Side-chain replacements in a nanobody against a Desulfobulbaceae response regulator

The site on this response regulator posed a problem of mixed chemistry. Its helices and strand expose aromatic and aliphatic side chains close to acidic and basic ones, so a binder has to cover greasy surface without leaving nearby polar groups buried and unpaired. All structures were modeled, and the effects on binding are estimates that no experiment has tested.

The target sequence, possibly one domain of the full protein, was: MLKILVVDDDAANCLLLRAHLENYGKSEIADNGEEALEAVKHSLDIGEPYDLICLDIMMPMMDGNETLRNIRDMEEDAKNSGISQSPSKIIMTTALGDIKTVFESYDNLCDAYLQKPIKKAALLKALVELKLIHNANKPQTK

The starting nanobody (VHH) was: QVQLVETGGGLVQPGGSLRLSCTASGFTLYDYNNTWYRQAPGKQRELVAVIFKFDLGTNYTDSVRGRFTISRDNTKNMVYLQMNSLKPEDTAVYYCNVKSLGSWGQGTQVTVSS

This is the structural model for those sequences.
């Protein structure tokens, strides 16, 4: 069971992602970047880091790119403090129209991009490709 | 060695279509975000379309949405840009790019004029 954080200021997107992920882990919700940073800091402090963070790019006040950078900084600080942890897998979710700014600036800090509205099949494919879940739709060799 | 080579540019009338191709060697396109950029005379290079790694989706700049389609053939290690309903403002050199590798093609000229 994955520990999941969903970060989006649109409640409909949060509910959609939680529904898509319900069979794979617990989805906690942050509706802005500041709440996301508080959640990540807490998870690192108690030694229970998120496995997956779904992070909306376009949020008021602190956008997803600033949030992403701050999350990676916190993870580096935790590692330097002797906490041996793998970085969270971060999927950025993007709306139409803002692809240039986000994609060009922060391509190397996140693990994948998904286009809104997030389709369940695309999300689960991303989880398989990032090795967060097994490909449960393929039969095992007999 | 990492290389990207664009082909398929040319001269076309307004309303026409072209298909650009980009062949990659030295790496697998599926594992990277692949982009098309264009640069018109006297303008800065602008992003046109992206196909996300793992075939997770596509996105477009607003001026081409509904007219252009990016796609990838993973068996041939090629990315395409199908350009329909071409307009004179689409005239540019088109480049294939994989930003995380710092890899650019040489570009292919597209000219849309009467």
């Amino acid at each position: 069971m994955l520990k999941i954080l969903v970060v989006d200021d649109d409640a409909a997107n949060c509910l959609l992602l939680r529904a898509h992920l319900e069979n794979y882990g617990k989805s906690e919700i942050a509706d802005n970047g500041e709440e996301a940073l508080e959640a990540v800091k807490h998870s690192l402090d108690i030694g229970e880091p998120y496995d997956l963070i779904c992070l909306d790019i376009m949020m008021p006040m602190m956008d997803g790119n600033e949030t992403l950078r701050n999350i990676r900084d916190m993870e580096e600080d935790a590692k330097n403090s002797g906490i041996s942890q793998s970085p969270s897998k971060i999927i950025m979710t993007t709306a139409l129209g803002d692809i240039k700014t986000v994609f060009e600036s922060y391509d190397n800090l996140c693990d994948a991009y998904l286009q809104k509205p997030i389709k369940k099949a695309a999300l689960l494919k991303a989880l398989v490709e990032l090795k967060l879940i097994h490909n449960a739709n393929k039969p095992q060799t007999k | 060695q990492v290389q990207l080579v664009e082909t398929g540019g040319g001269l076309v009338q307004p309303g026409g279509s072209l298909r650009l191709s980009c062949t990659a060697s030295g790496f697998t396109l599926y594992d990277y975000n692949n982009t098309w950029y264009r640069q018109a005379p006297g303008k800065q290079r602008e992003l046109v379309a992206v196909i996300f790694k793992f075939d997770l989706g596509t996105n477009y700049t607003d001026s081409v949405r509904g007219r252009f389609t990016i796609s990838r053939d993973n068996t041939k290690n090629m990315v395409y840009l199908q350009m329909n309903s071409l307009k004179p403002e689409d005239t540019a050199v088109y480049y294939c790019n994989v930003k995380s590798l710092g890899s650019w093609g040489q570009g292919t000229q597209v000219t849309v004029s009467s």

Numbering runs sequentially along each chain and follows no antibody scheme. Every variant was made from the incumbent, the best design so far, and compared with it. Replaced residues always belong to the binder, and the partners they contact belong to the target.

The first variant combined F54K and L56V in CDR2. Phe54 had rested against Glu129 and hydrogen-bonded to Lys125 through its backbone, while Leu56 had packed among Leu114, Ala122, Lys125 and Ala126. Predicted binding was sharply reduced, and no reliable pose emerged. Losing a ring and shortening its neighbor may have removed too much nonpolar cover from the target helix.

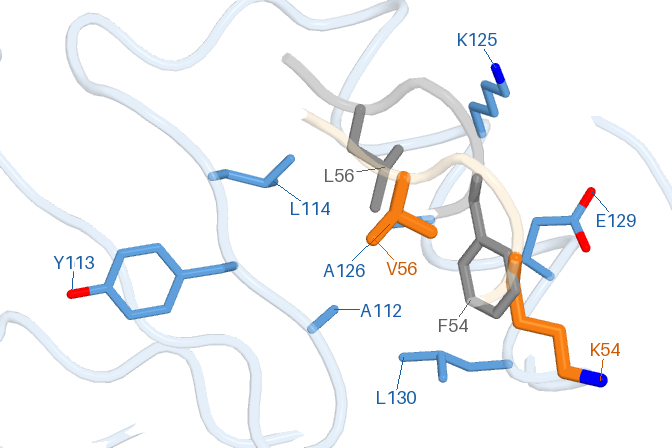
L56V and F54K near target Leu114, Lys125, Ala126 and Glu129, with old side chains gray, new ones orange and target residues blue. Throughout, dashed lines are the polar contacts of just the one model drawn; the discussion ignores those that don't recur across predictions.

F52I and F54N replaced two CDR2 rings, which had lain against Tyr113 and Glu129, respectively. The variant scored far below the incumbent and could not be placed with confidence. Neither isoleucine nor asparagine offers a broad flat face, which this surface may need at one or both positions.

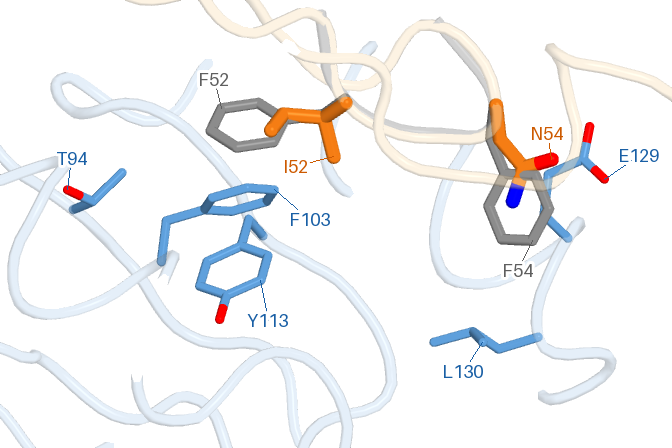
F52I and F54N laid onto the earlier design's pose, near target Phe103, Tyr113, Glu129 and Leu130.

K53S and T58H also lay in CDR2. Lys53 had hydrogen-bonded to the Asp111 backbone and touched Ala112, whereas Thr58 only grazed Gln115. This was a much poorer predicted binder, with no dependable pose. Serine probably could not reach the Asp111 carbonyl, though the bulkier histidine may also have interfered.

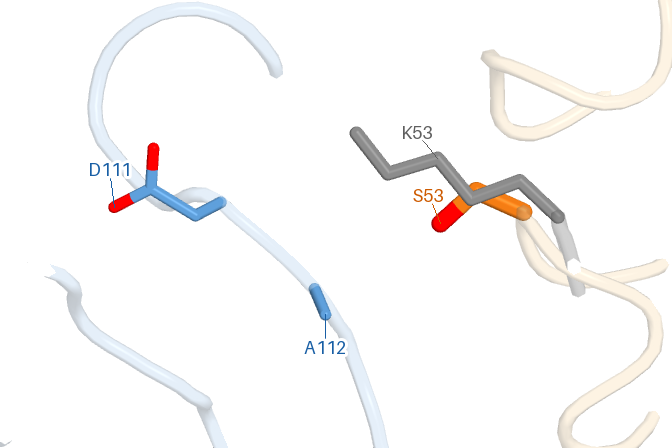
K53S beside target Asp111 and Ala112.

Y30A was paired with T58S. Tyr30, in CDR1, had both packed against Glu129 and hydrogen-bonded to it, and Thr58 had only its marginal contact with Gln115. Predicted binding fell steeply, and the complex was left uncertain. Losing the tyrosine's ring and hydroxyl seemed a likelier cause than trimming a methyl from threonine, but the two were not separated.

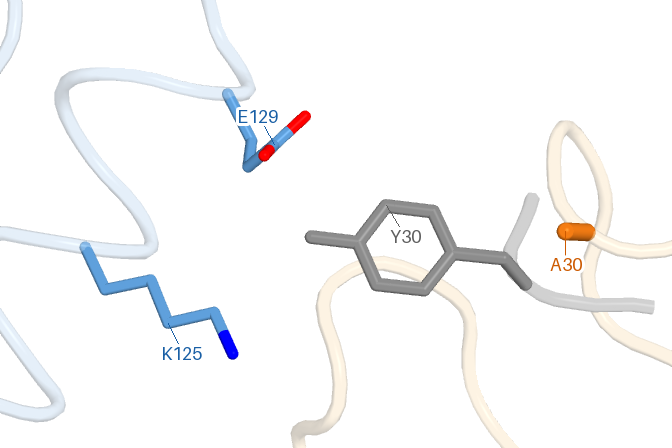
Y30A near target Lys125 and Glu129.

Next came N33G in CDR1 and V50P in CDR2. Asn33 had touched Phe103 and hydrogen-bonded to Asp107, and Val50 had sat against Ile99 and Phe103. The variant was expected to be a far weaker binder, and its placement was unresolved. Glycine adds flexibility and proline removes a backbone hydrogen-bond donor, so either could have disturbed the surface facing Phe103.

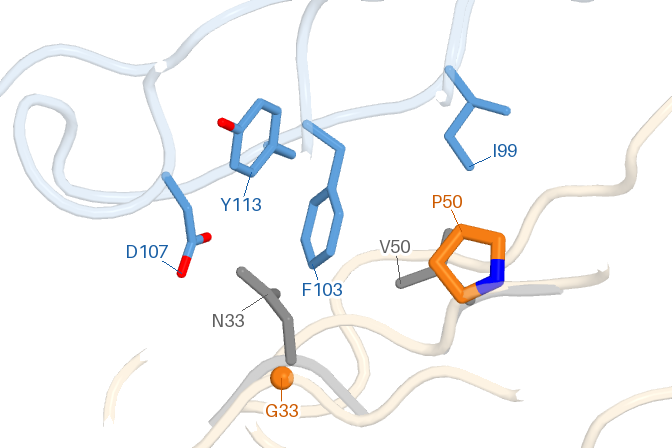
N33G and V50P laid onto the earlier design's pose, near target Ile99, Phe103 and Asp107.

D55I and T58I altered two CDR2 residues at the edge of the interface, where Asp55 had brushed Lys125 and Thr58 had brushed Gln115. The pair scored far below the incumbent and gave no trustworthy pose. Such faint contacts did not explain so large a loss. The polar side chains may have helped to shape the loop.

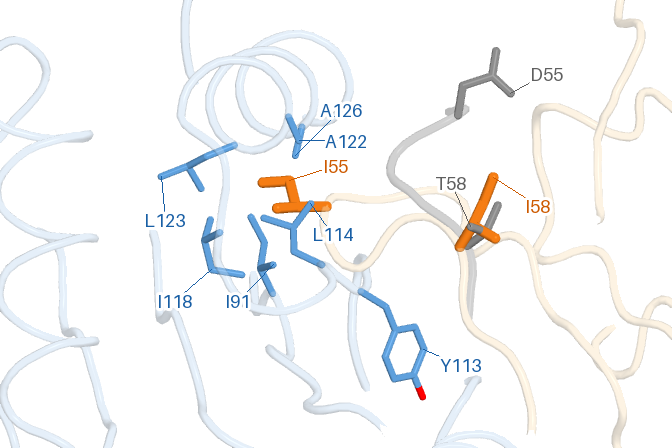
D55I and T58I laid onto the earlier design's pose, near target Tyr113, Leu114, Ala122 and Ala126.

Another variant joined F54N with K99F. Phe54 had contacted Lys125 and Glu129, and the binder's Lys99, in CDR3, had leaned on Glu104 and hydrogen-bonded to its backbone. Predicted binding was greatly reduced, again without a settled pose. Both variants carrying Asn54 had now fared badly, which cast suspicion on the missing ring and left the effect of Phe99 unknown.

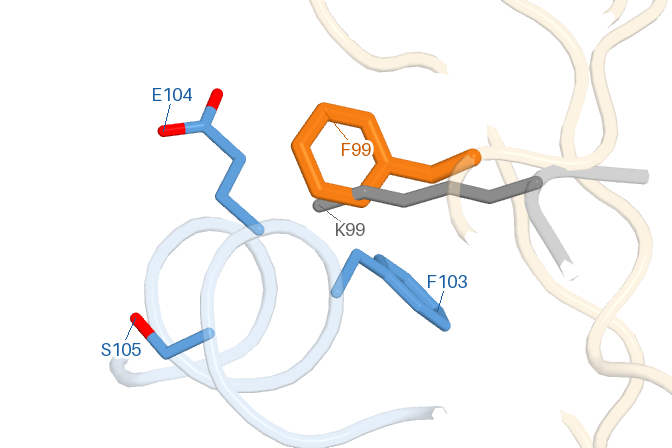
K99F near target Phe103, Glu104 and Ser105.

N33S and L56V shortened the asparagine that met Phe103 and Asp107 and the leucine that lay between Leu114 and the helix bearing Ala122 and Ala126. The result was a poorer predicted binder whose pose remained in doubt. Val56 had appeared in two losing variants, consistent with a side chain too short for that recess, although it was never tested alone.

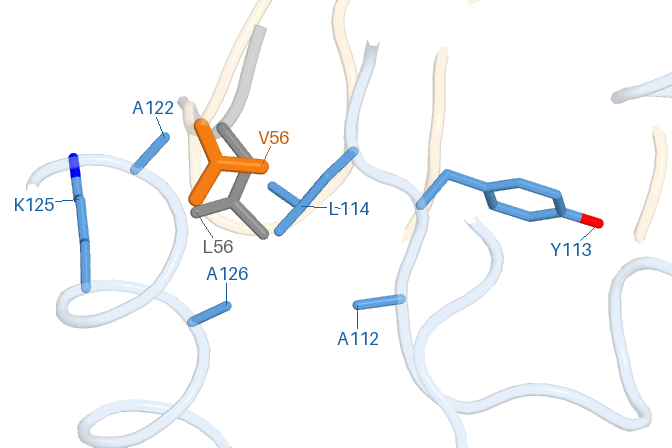
L56V near target Leu114, Ala122, Lys125 and Ala126.

F52W and F54W enlarged the rings that had met Tyr113 and Glu129. Predicted binding was improved, and this variant became the incumbent. Trp52 reached Val102 and Phe103 as well as Tyr113, while Trp54 kept the backbone bond to Lys125 and packed on both Glu129 and Leu130. Elsewhere in the binder, Lys99 gained Phe103 but lost its bond to Glu104, and Tyr30 and Asn33 gave up packing on Glu129 and Phe103, respectively. Wider coverage of nonpolar surface probably outweighed those losses.

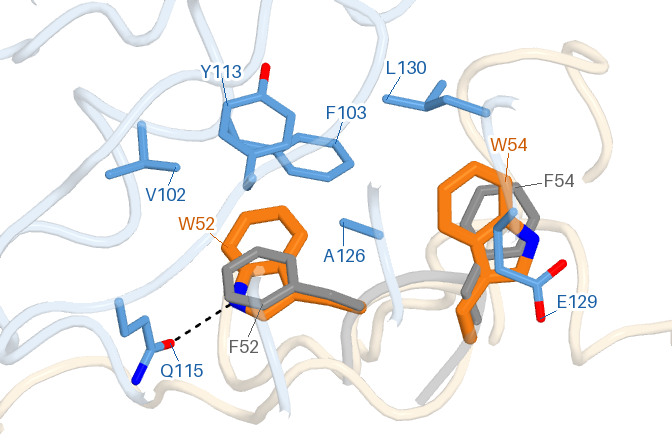
F54W and F52W among target Val102, Phe103, Tyr113, Glu129 and Leu130.

Y30W and W54I were then made together. Tyr30 had hydrogen-bonded to Glu129, and Trp54 had covered Glu129 and Leu130, with its backbone bonded to Lys125. The variant was expected to bind much more weakly, and no credible pose was found. Tryptophan lacks the tyrosine hydroxyl and isoleucine lacks a ring, so the hold around Glu129 may have weakened on both sides.

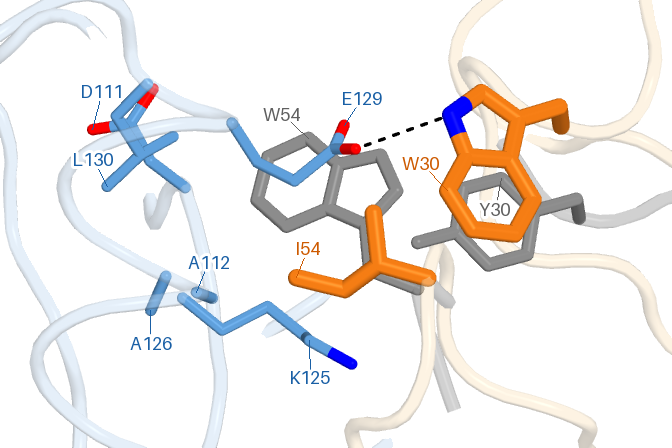
W54I and Y30W near target Lys125, Glu129 and Leu130.

K53R and W54F changed the lysine that met Asp111 and Ala112 and the tryptophan over Glu129 and Leu130. Predicted binding was essentially unchanged, so the incumbent stayed. Arg53 kept the bond to the Asp111 backbone but not the Ala112 contact, and Phe54 preserved the contacts of the tryptophan. The binder's Tyr30 regained packing on Glu129, while Leu56 lost Ala122. A smaller ring apparently sufficed at 54, hinting that Trp52 had mattered more in the earlier gain.

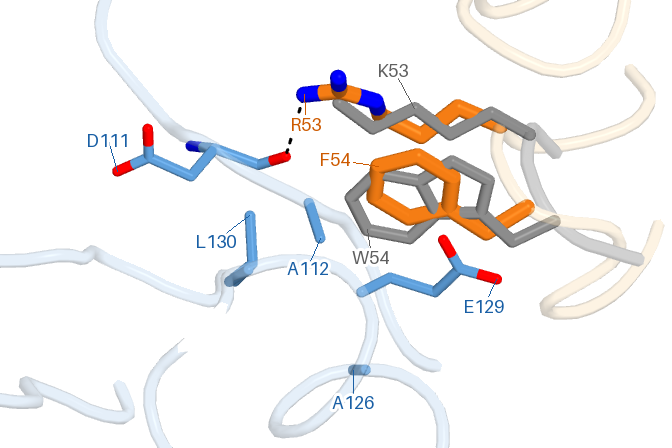
W54F and K53R near target Asp111, Ala112, Glu129 and Leu130.

N33Y and V50W introduced large aromatics where Asn33 now only skimmed Phe103 and Tyr113 and Val50 packed on Ile99 and Phe103. This variant scored far below the incumbent. Tyr33 nevertheless packed on Phe103, Tyr106 and Tyr113 and bonded to the Tyr113 backbone, and Trp50 kept the valine's partners. Around them the fit shifted: the binder's Trp52 exchanged Val102 for Ile99 and Leu114, Leu47 lost Ile99, and Leu56 lost Ala126. Crowding was a plausible cause, since the added contacts brought no net benefit.

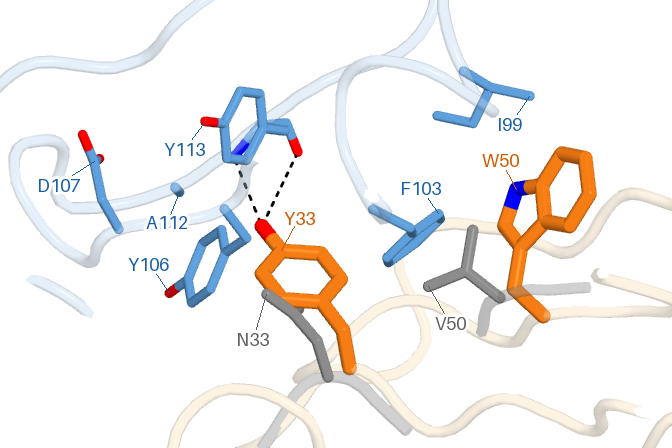
N33Y and V50W near target Ile99, Phe103, Tyr106 and Tyr113.

N33S and T58V replaced two lightly engaged residues, Asn33 near Phe103 and Tyr113 and Thr58 near Gln115. Predicted binding was reduced. Ser33 picked up a contact with Tyr106, and Val58 stayed at the fringe of Gln115, so the contacts gave no clear explanation. Every variant that replaced Thr58 had lost, though always with a second replacement present.

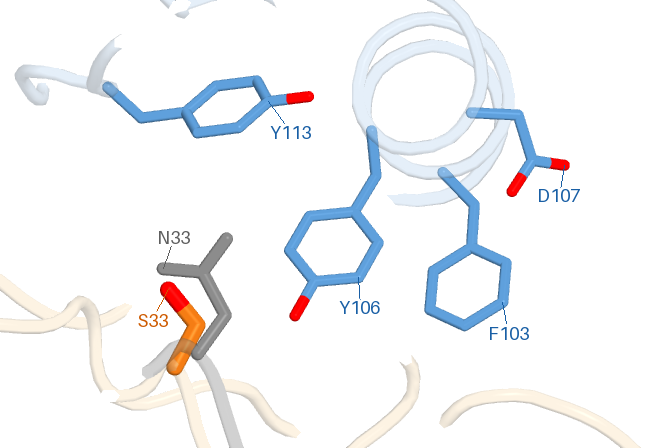
N33S near target Phe103, Tyr106, Asp107 and Tyr113.

N33D was combined with K53R. Asn33 had made little contact with Phe103 and Tyr113, and Lys53 had bonded to the Asp111 backbone and touched Ala112. This was a better predicted binder, and both replacements were carried forward. Asp33 packed against Tyr106 and hydrogen-bonded to it, while Arg53 retained both of the lysine's contacts. The binder's Asn59 gained packing and a backbone bond with Leu96, and Lys99 lost its packing on Phe103. A carboxylate is a good acceptor for a tyrosine hydroxyl, which may explain the gain, but Asp33 was never tested without Arg53.

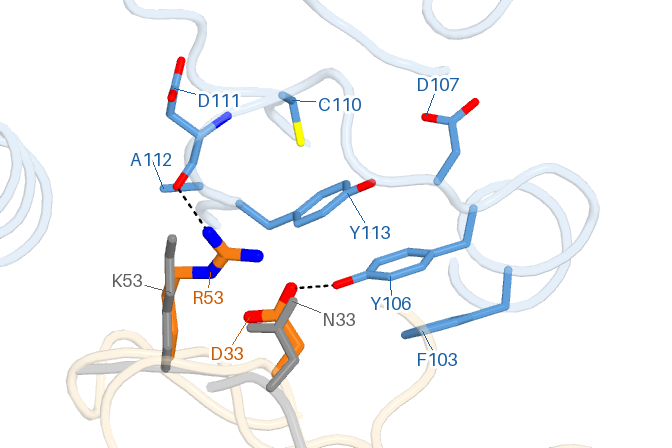
K53R and N33D near target Tyr106, Asp111, Ala112 and Tyr113.

W52R and K99D followed. Trp52 by now packed among Val102, Phe103, Tyr113 and Gln115 and hydrogen-bonded to Gln115, while the binder's Lys99 bonded to the Phe103 backbone and touched Tyr106. Predicted binding dropped heavily, and the model offered no convincing pose. Putting a charge into the largely nonpolar site of the indole was probably costly, though Asp99 may have contributed.

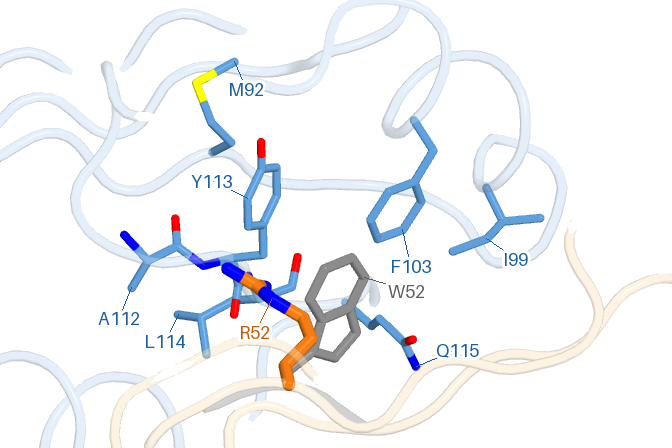
W52R laid onto the earlier design's pose, near target Ile99, Phe103, Tyr113 and Gln115.

W54F was paired with K99E. Trp54 had touched Ala112, Ala126, Glu129 and Leu130 and bonded to Lys125 through its backbone, and Lys99 had engaged Phe103 and Tyr106. The variant scored above the incumbent and took its place. Phe54 kept Lys125, Glu129 and Leu130, and Glu99 packed on Phe103 and Tyr106 without the lysine's hydrogen bond. The binder also gained packing of Tyr30 on Glu129, Asp33 on Tyr113 and Arg53 on Asp111. The smaller ring may have let its neighbors settle closer. W54F had earlier been part of a neutral variant, so Glu99 may have helped, but neither was isolated.

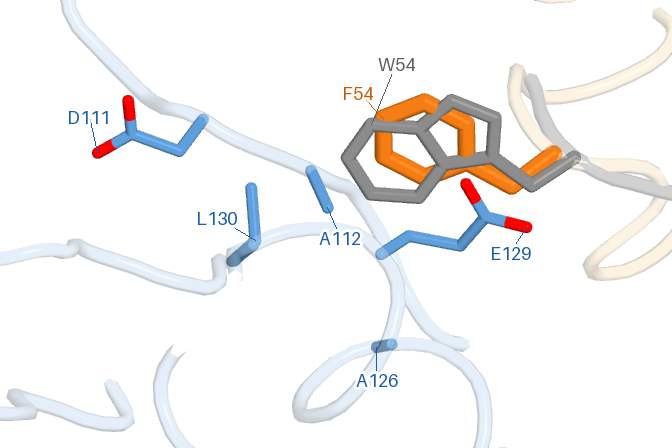
W54F near target Ala112, Ala126, Glu129 and Leu130.

Y30K and L56K put lysines in place of the tyrosine that bonded to and packed on Glu129 and the leucine lodged among Leu114, Ala122, Lys125 and Ala126. The variant was expected to be a much weaker binder and had no well-defined pose. Lys30 could in principle have paired with Glu129, but Lys56 would have brought a charge into a nonpolar recess beside Lys125, a likely penalty.

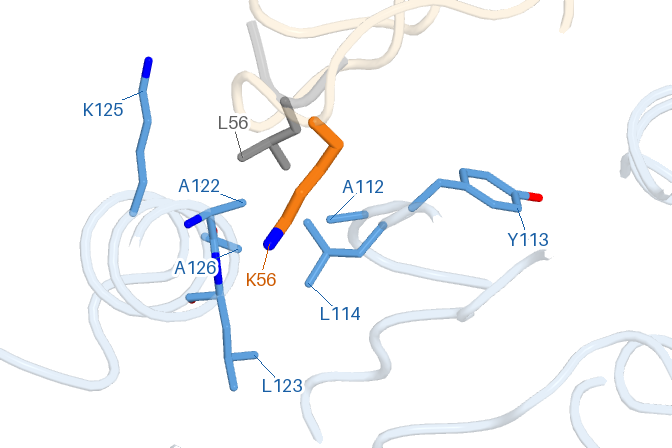
L56K laid onto the earlier design's pose, near target Leu114, Ala122, Lys125 and Ala126.

The best design overall was the variant made by W54F and K99E. It differed from the start by N33D, F52W, K53R and K99E, with position 54 back at phenylalanine. It was a far better predicted binder than the starting nanobody, and its interface was modeled with confidence.

Its sequence was: QVQLVETGGGLVQPGGSLRLSCTASGFTLYDYDNTWYRQAPGKQRELVAVIWRFDLGTNYTDSVRGRFTISRDNTKNMVYLQMNSLKPEDTAVYYCNVESLGSWGQGTQVTVSS

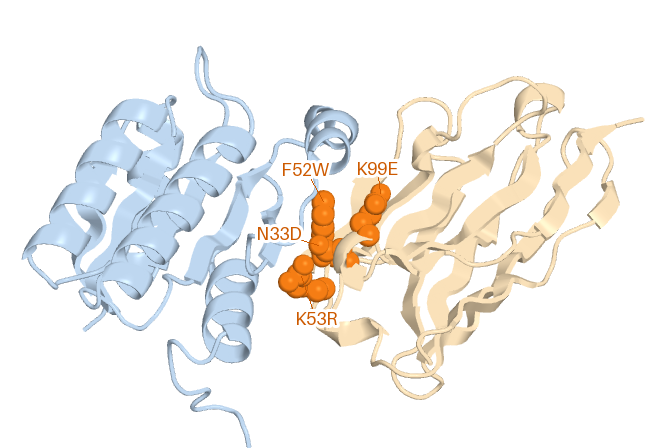
The whole final complex, with the target pale blue, the binder pale orange and the side chains that differ from the start as orange spheres.

The predictions favored an interface built around the binder's CDR2: tryptophan at 52 spanning the target's Val102, Phe103, Tyr113 and Gln115, an aromatic ring at 54 over Glu129 and Leu130, and leucine at 56 between Leu114 and the neighboring helix. The binder's Val50 and framework Leu47 completed the cover of Ile99 and Phe103. Around this core, the favored residues were Tyr30 for the target's Glu129, Asp33 for Tyr106, a long basic side chain at 53 for the Asp111 backbone, and Glu99 against Phe103 and Tyr106. Thr58 and Asn59 were retained, contacting the target's Gln115 and, for Asn59, Leu96 and Ile99.

Because replacements came in pairs, the warnings are inferences too. The predictions disfavored losing the ring at 52 or 54, placing a charge at 52 or 56, shortening 53 or 56, replacing Tyr30 or Thr58, and putting either bulky aromatics or glycine and proline at 33 and 50.